# A minibinder for ribosomal protein S30

A lone phenylalanine, on a strand among charged and polar neighbours, is the only aromatic residue at this site on the 30S ribosomal protein S30 from Nonlabens. The binder is a 78-residue minibinder with two helices.

Target sequence: MEVVFNYQHVTGSTELEAYTKEKLQTIFDRYDWVTRADVFFRLENTSSRETGMIANIRLSAPGPRLFAEESHDTFKESVAKAVDQLKTQCEKRKASLIDHA

Starting binder: MTYEELLAKYEEVKAERDAVGRELQAYRRRFNQLMIENGQDPDTEEAYETYIANRDAFSAVLDELAAEQDELKELMAQ

Structure prediction before any mutation:
Amino acid sequence: MEVVFNYQHVTGSTELEAYTKEKLQTIFDRYDWVTRADVFFRLENTSSRETGMIANIRLSAPGPRLFAEESHDTFKESVAKAVDQLKTQCEKRKASLIDHA
Amino acid sequence: MTYEELLAKYEEVKAERDAVGRELQAYRRRFNQLMIENGQDPDTEEAYETYIANRDAFSAVLDELAAEQDELKELMAQ
């Protein structure tokens, strides 16, 4: 499985990438038809926490790509929440892909 | 402007920025629902492009408000 990172005016870190790959692995392990994840990190100028830390994740799969975007206090929280949303989307698509009847 | 007037404006801009941020978070939560309510498929490349365009419009407003806050903070430091 392939994970590609894109940083929009933010400095990446090996720790953030390792965390993100670990969370995405839970998707790859259960949904083996997901072939690639494109991960985008950026900041958002919200006032409630000085900055919004955005994770946007797109999954390549049969059919249109899935995506989720989250903005929270840390990139790790945003990744975790985006992965949770993607698991729900993956479960829905799984039924469609496995049983075409 | 006096320091007190600058502080009042700073707090007003901060409140507006916070409200726009909450609107953006609500938009994120409801995007798929909004697409479906409009008879559109949220699972398309076009839907993703629509999301990004609208998200970026919100971001531009937040950037402007943040810049205004920075300007007011600089004036208050004089």
């Amino acid at each position: 499985m392939e994970v590609v990172f894109n940083y929009q005016h933010v400095t990446g870190s090996t720790e953030l990438e390792a965390y993100t790959k670990e969370k995405l692995q839970t998707i790859f392990d259960r949904y083996d038809w997901v072939t690639r994840a494109d991960v985008f990190f950026r900041l958002e100028n919200t006032s409630s926490r000085e900055t919004g830390m955005i994770a946007n994740i797109r999954l390549s799969a049969p059919g249109p790509r899935l995506f989720a975007e989250e903005s929270h206090d840390t990139f790790k929280e945003s990744v975790a929440k985006a992965v949770d949303q993607l698991k729900t989307q993956c479960e829905k698509r799984k039924a469609s892909l496995i049983d075409h009847a | 402007m006096t320091y007190e007037e600058l502080l009042a404006k700073y707090e007003e801009v901060k409140a507006e920025r916070d409200a726009v941020g909450r609107e953006l978070q609500a938009y994120r939560r409801r995007f798929n629902q909004l697409m479906i309510e409009n008879g559109q498929d949220p699972d398309t490349e076009e839907a993703y492009e629509t999301y990004i365009a609208n998200r970026d419009a919100f971001s531009a407003v937040l950037d402007e408000l943040a810049a205004e806050q920075d300007e007011l903070k600089e004036l208050m430091a004089q």

All structures and binding changes here are computed, and none has been confirmed by measurement. Each mutant is made from, and compared with, the best binder so far, called the incumbent.

## The charged strands

Is Lys14His/Arg17Ser/Arg55Tyr predicted to improve on the starting binder?

Result: No, it is a large step backward, with no reliable pose. Binder Arg17 hydrogen-bonds to the backbone of target Asn45 and Thr46, and binder Arg55 forms a salt bridge with target Glu69. Serine is much shorter and tyrosine is uncharged, so either could be costly. Lys14 only grazes the target.

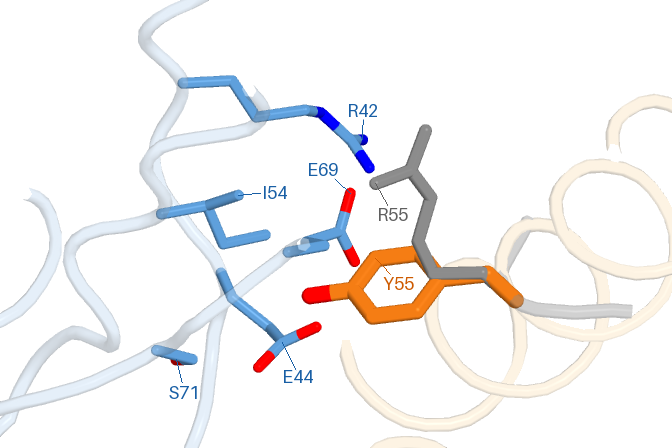
Arg55Tyr is overlaid on the earlier pose near target Arg42 and Glu69, with the old side chain gray, the new orange and target residues blue. Throughout, dashed lines are the polar contacts of just the one model drawn; the discussion ignores those that don't recur across predictions.

Is Tyr51Ser/Arg55Asn/Leu62Phe a gain or a loss for binding?

Result: A large predicted loss, with no dependable placement. Serine removes a ring that lies against target Phe67 and Glu69, asparagine removes the bridging charge, and phenylalanine adds bulk beside target Glu44 and Asn45.

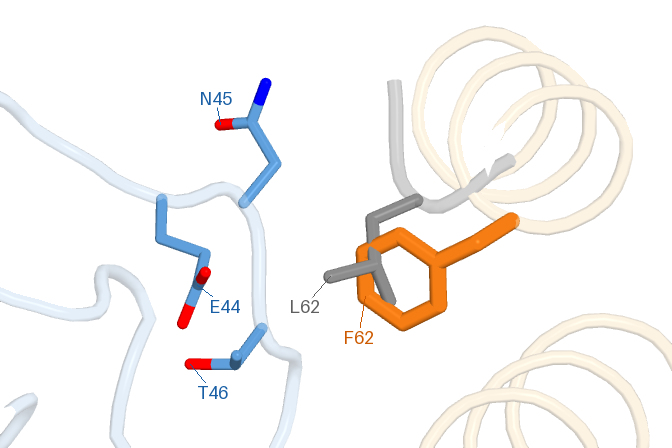
Leu62Phe is overlaid on the earlier pose near target Glu44 and Asn45.

Is Tyr51Arg/Arg55His deleterious?

Result: Yes, severely so in the model, which cannot settle on a pose. An arginine at binder position 51 apparently cannot make up for losing both the tyrosine ring and Arg55.

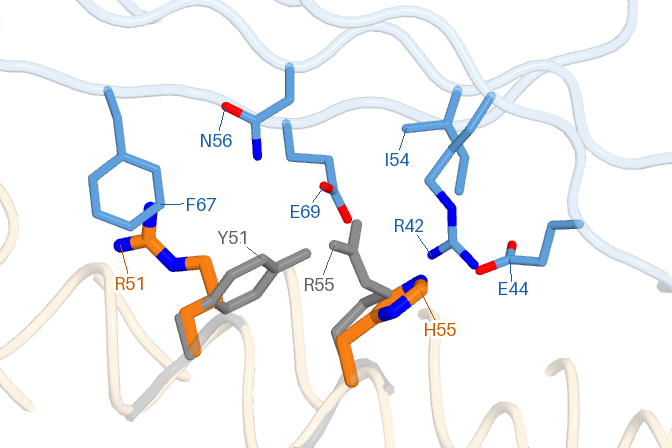
Tyr51Arg and Arg55His are overlaid on the earlier pose near target Phe67 and Glu69.

Is Lys14Thr/Arg55Asn a weaker or stronger partner?

Result: Far weaker, by prediction, and not reliably placed. Since binder Lys14 hardly meets target Ser47, the lost salt bridge from Arg55 is the likelier cause.

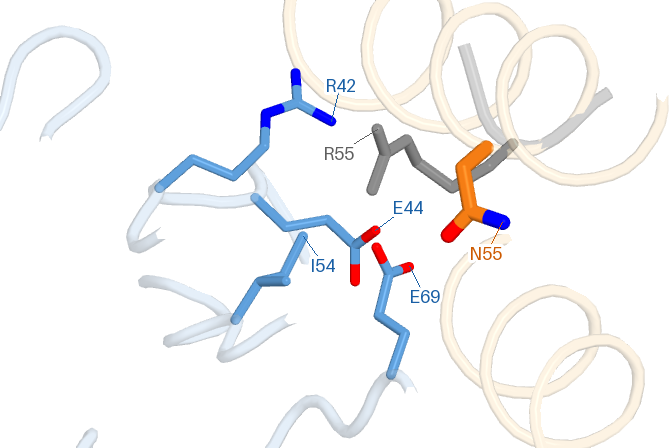
Arg55Asn is overlaid on the earlier pose near target Arg42 and Glu69.

Does Arg28Ala/Arg55Glu make the binder stickier?

Result: No, it is computed to be much less sticky, with no credible pose. Binder Arg28 pairs with target Glu44 and Glu69. Removing both arginines and adding an acid probably turns attraction into repulsion, even with target Arg42 nearby.

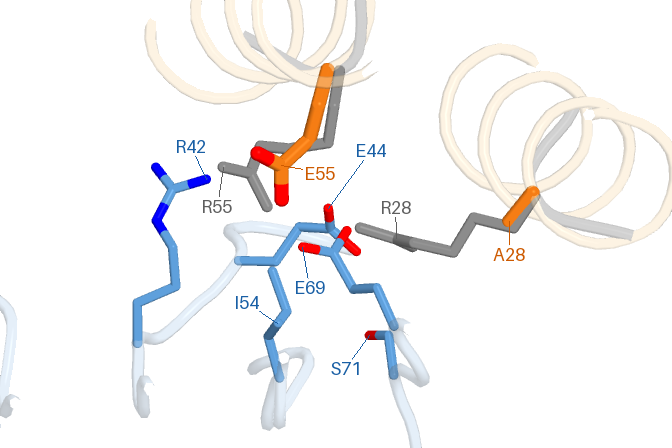
Arg28Ala and Arg55Glu are overlaid on the earlier pose near target Glu44 and Glu69.

Would Tyr51Phe/Ile52Leu/Arg55Lys lose grip on the target?

Result: Yes, its predicted grip loosens sharply and its pose is uncertain. Lysine keeps the charge but lacks arginine's flat guanidinium group, which may matter between target Arg42 and Glu69. However, binder position 51 also loses its hydroxyl, and Ile52, which skims target Asn56, changes shape.

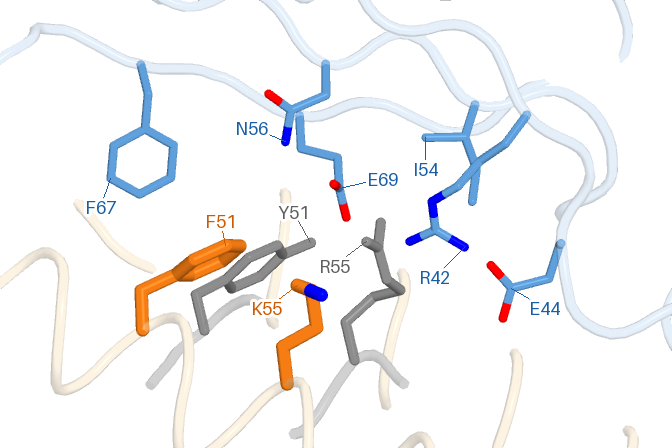
Arg55Lys and Tyr51Phe are shown near target Arg42, Phe67 and Glu69.

Is Leu24Ala/Tyr51Phe/Leu65Phe expected to beat the incumbent?

Result: Yes, it is a predicted improvement and becomes the incumbent. Binder Phe51 still rests on target Phe67 and Glu69, so tyrosine's hydrogen bond to Glu69 seems dispensable. Ala24 largely withdraws from target Glu44, which gains a hydrogen bond from binder Ser59, perhaps because it has more room. Position 65 has no lasting contact before or after. No single mutation can take the credit.

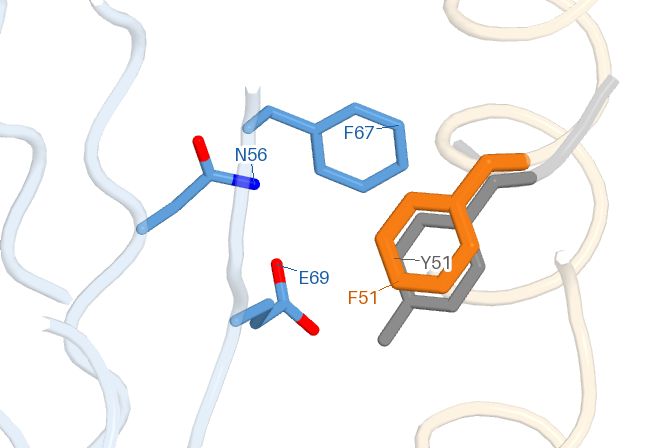
Tyr51Phe is shown near target Asn56, Phe67 and Glu69.

## Along the first helix

Does Arg17Lys/Asp18Glu/Ala24Leu amount to a gain or a loss?

Result: A predicted loss. Binder Lys17 touches target Asn45 and Thr46 but lacks arginine's hydrogen bonds to their backbone, a plausible cost. Glu18 gains contact with target Ser47. Leu24 only brushes target Glu44, which loses its contacts with binder Ser59 and Leu62.

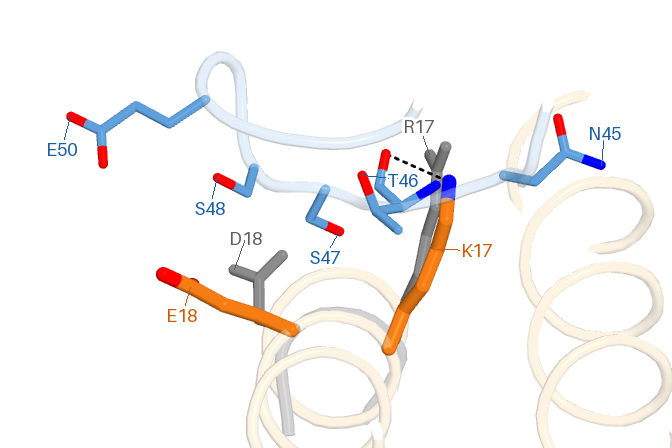
Arg17Lys and Asp18Glu are shown near target Asn45, Thr46 and Ser47.

Is Lys9Arg/Leu34Gln harmful to binding?

Result: Yes, the predicted harm is large, and no reliable pose emerges. Neither position holds a steady contact in the incumbent, so the contacts do not explain this.

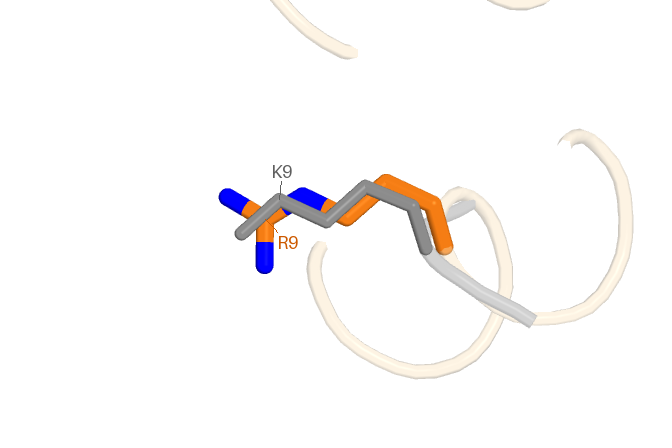
Lys9Arg is overlaid on the earlier pose, with no target residue close enough to draw.

Does Gln25Asn/Asp43Val bind more weakly or more strongly?

Result: More strongly, the model suggests, and it becomes the incumbent. Binder position 25 trades a hydrogen bond to the backbone of target Ser71 for contact with Thr51. Val43 gives up aspartate's contact with target Pro64 and salt bridge with Arg93. The pose shifts: binder Phe51 leaves target Phe67, while binder Asn32 gains hydrogen bonds to target Glu70 and the Glu69 backbone. The new seating may outweigh the lost bonds.

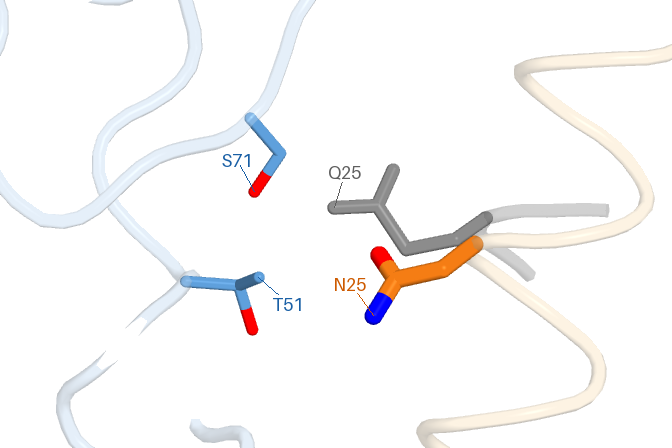
Gln25Asn is shown near target Thr51 and Ser71.

Does Phe31Leu/Leu62Phe add stickiness?

Result: No, predicted stickiness falls steeply, leaving no trustworthy pose. Leucine removes the binder ring that meets target Phe67, while Phe62 may crowd target Glu44. Both mutants containing Leu62Phe fare badly, though neither isolates it.

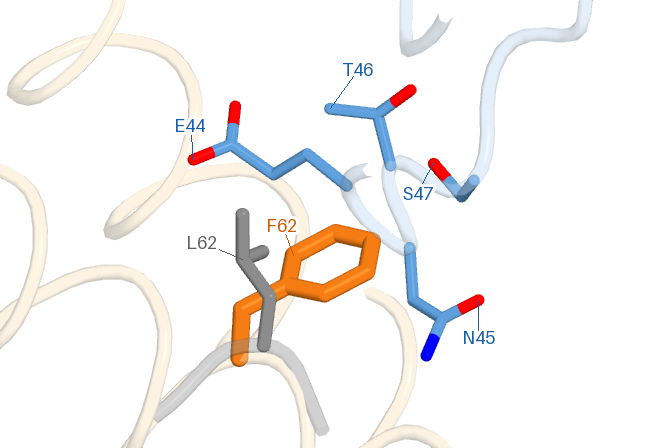
Leu62Phe is overlaid on the earlier pose near target Glu44 and Asn45.

Would Gly21Ala/Ala24Leu/Asn25Gln loosen the binder's hold?

Result: No, its predicted hold is about the same, and the incumbent stays. Binder Ala21 and Leu24 settle against target Thr46 and Glu44, respectively, and Gln25 regains the bond to the target's Ser71 backbone. Binder Ser59, however, loses hydrogen bonds to target Arg42 and Glu44, so the changes may cancel.

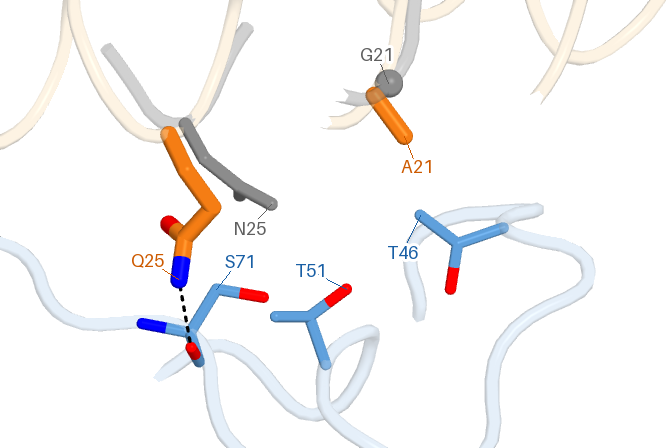
Gly21Ala and Asn25Gln are shown near target Thr46, Thr51 and Ser71.

Is Ala15Glu/Arg17Asn/Gln40Pro predicted to be an improvement?

Result: No, a step backward. Binder Asn17 still hydrogen-bonds to the target loop, at Asn45 and Ser47, but binder Asp18 loses its bond to Ser47. Pro40 lacks glutamine's hydrogen bond to target Ser96 and its contact with Arg93. These losses may be responsible, as position 15 stays off the interface.

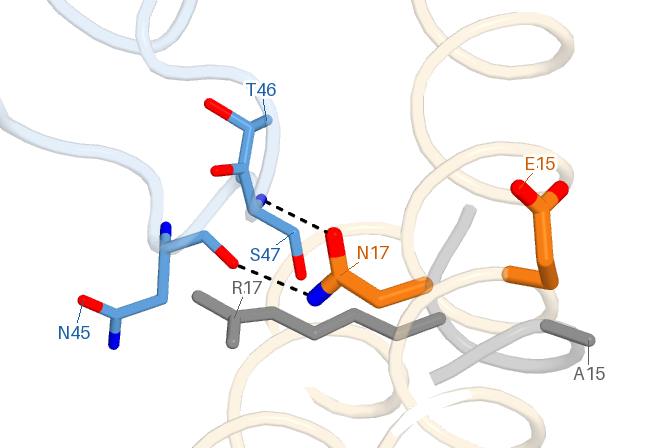
Arg17Asn and Ala15Glu are shown with target Asn45, Thr46 and Ser47.

## Around target Phe67 and the neighbouring helix

Is Phe31Val/Gln40Met/Tyr48Phe a gain or a loss?

Result: A large computed loss, with a shifted pose. Binder Val31 scarcely reaches target Phe67, and Met40 loses the contacts with target Arg93 and Ser96. Phe48 stays on Phe67 but has no hydroxyl to bond with target Asn56. Any of the three could contribute.

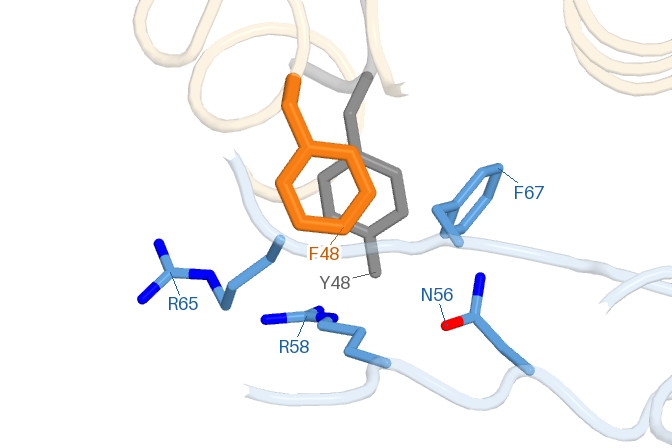
Tyr48Phe is shown near target Asn56, Arg58 and Phe67.

Is Leu34Gln/Val43Gly/Thr44Ile deleterious?

Result: No, it is predicted to be advantageous and becomes the incumbent. Binder Ile44 sits against target Pro64, which threonine only skimmed, and this nonpolar pairing may explain the gain. Positions 34 and 43 have no steady contacts, though glycine could relax the binder's loop. Leu34Gln is evidently tolerable here, despite its presence in an earlier losing mutant.

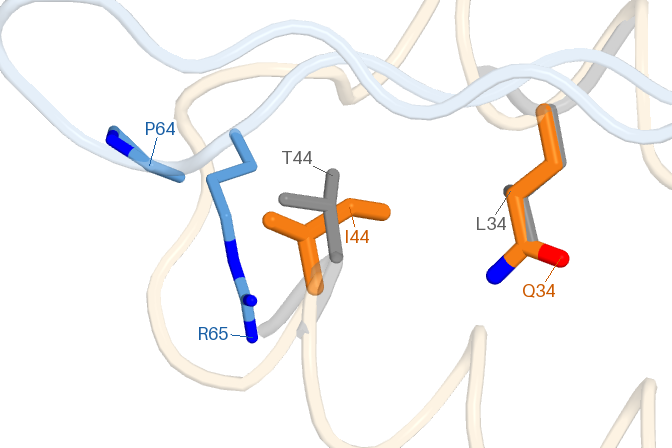
Thr44Ile and Leu34Gln are shown with target Pro64 and Arg65.

Is Asp18Gln/Asn32Gln/Met35Gln a weaker or stronger partner?

Result: Weaker, according to the prediction. Binder Gln18 loses aspartate's hydrogen bond to target Ser47. Gln32 keeps the bond to the target's Glu69 backbone but loses the one to Glu70. Gln35 still touches target Phe67, with a more polar group than methionine. The shorter side chains at 18 and 32 seem to fit better.

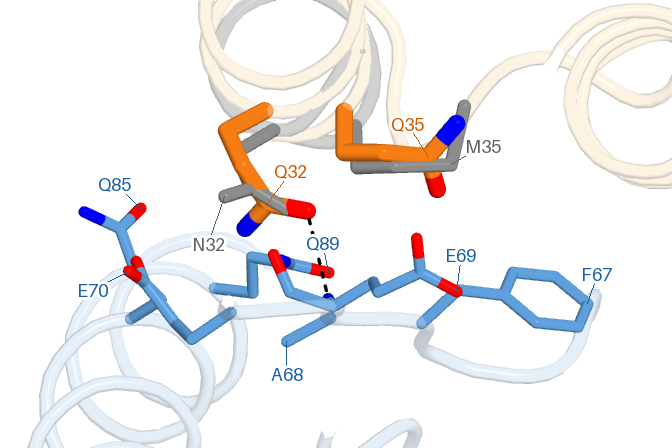
Asn32Gln and Met35Gln are shown near target Phe67, Glu69 and Glu70.

Does Met35Asp/Ile36Val make the binder stickier?

Result: No, it is predicted to be far less sticky and has no dependable pose. Aspartate puts a charge where binder Met35 covers target Phe67, which is probably costly. Valine trims the side chain lying on target Thr88 and Gln89.

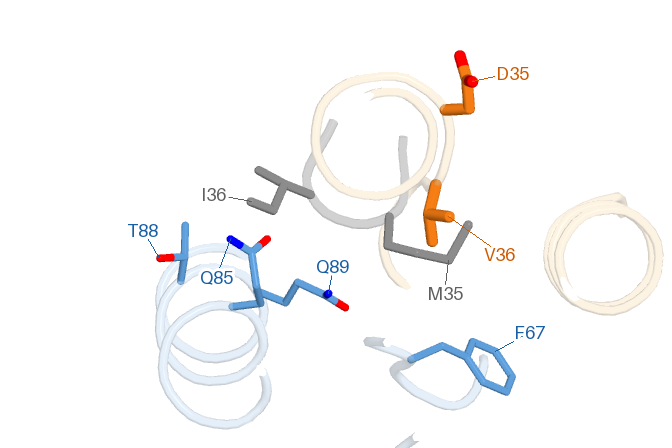
Met35Asp and Ile36Val are overlaid on the earlier pose near target Phe67, Thr88 and Gln89.

## What the target wants

The best design carries Leu24Ala, Gln25Asn, Leu34Gln, Asp43Gly, Thr44Ile, Tyr51Phe and Leu65Phe. It is predicted to bind far better than the start, through a confidently modelled interface.

Final binder: MTYEELLAKYEEVKAERDAVGREANAYRRRFNQQMIENGQDPGIEEAYETFIANRDAFSAVLDEFAAEQDELKELMAQ

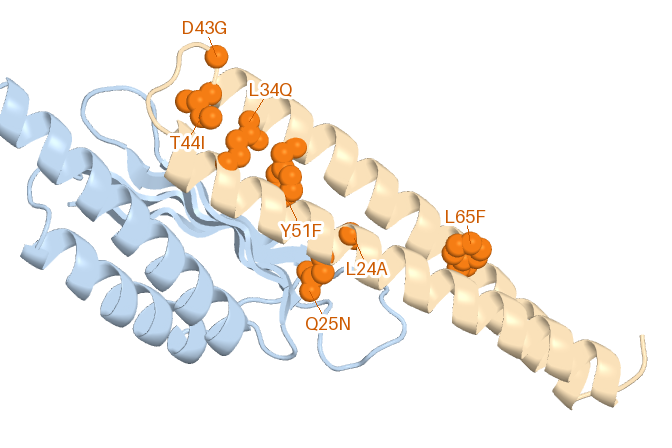
The final complex shows the target in pale blue, the binder in pale orange and the side chains that differ from the start as orange spheres.

Because the mutations come in groups, advice on single positions is inference. The predictions favor arginines at binder positions 28 and 55, facing the acidic patch of target Glu44 and Glu69. They favor covering target Phe67 with binder Phe31, Met35 and Tyr48, and placing nonpolar Ile44 on target Pro64. At binder position 51, a ring without a hydroxyl suffices.

Around this core, the predictions favor hydrogen-bonding side chains of the right length: binder Arg17 and Asp18 for the target's Asn45–Ser47 loop, Asn32 for target Glu69 and Glu70, and Gln40 for target Ser96. They argue against replacing binder Arg55, even with lysine, and against shrinking Phe31, putting an acid at position 35 or enlarging Leu62.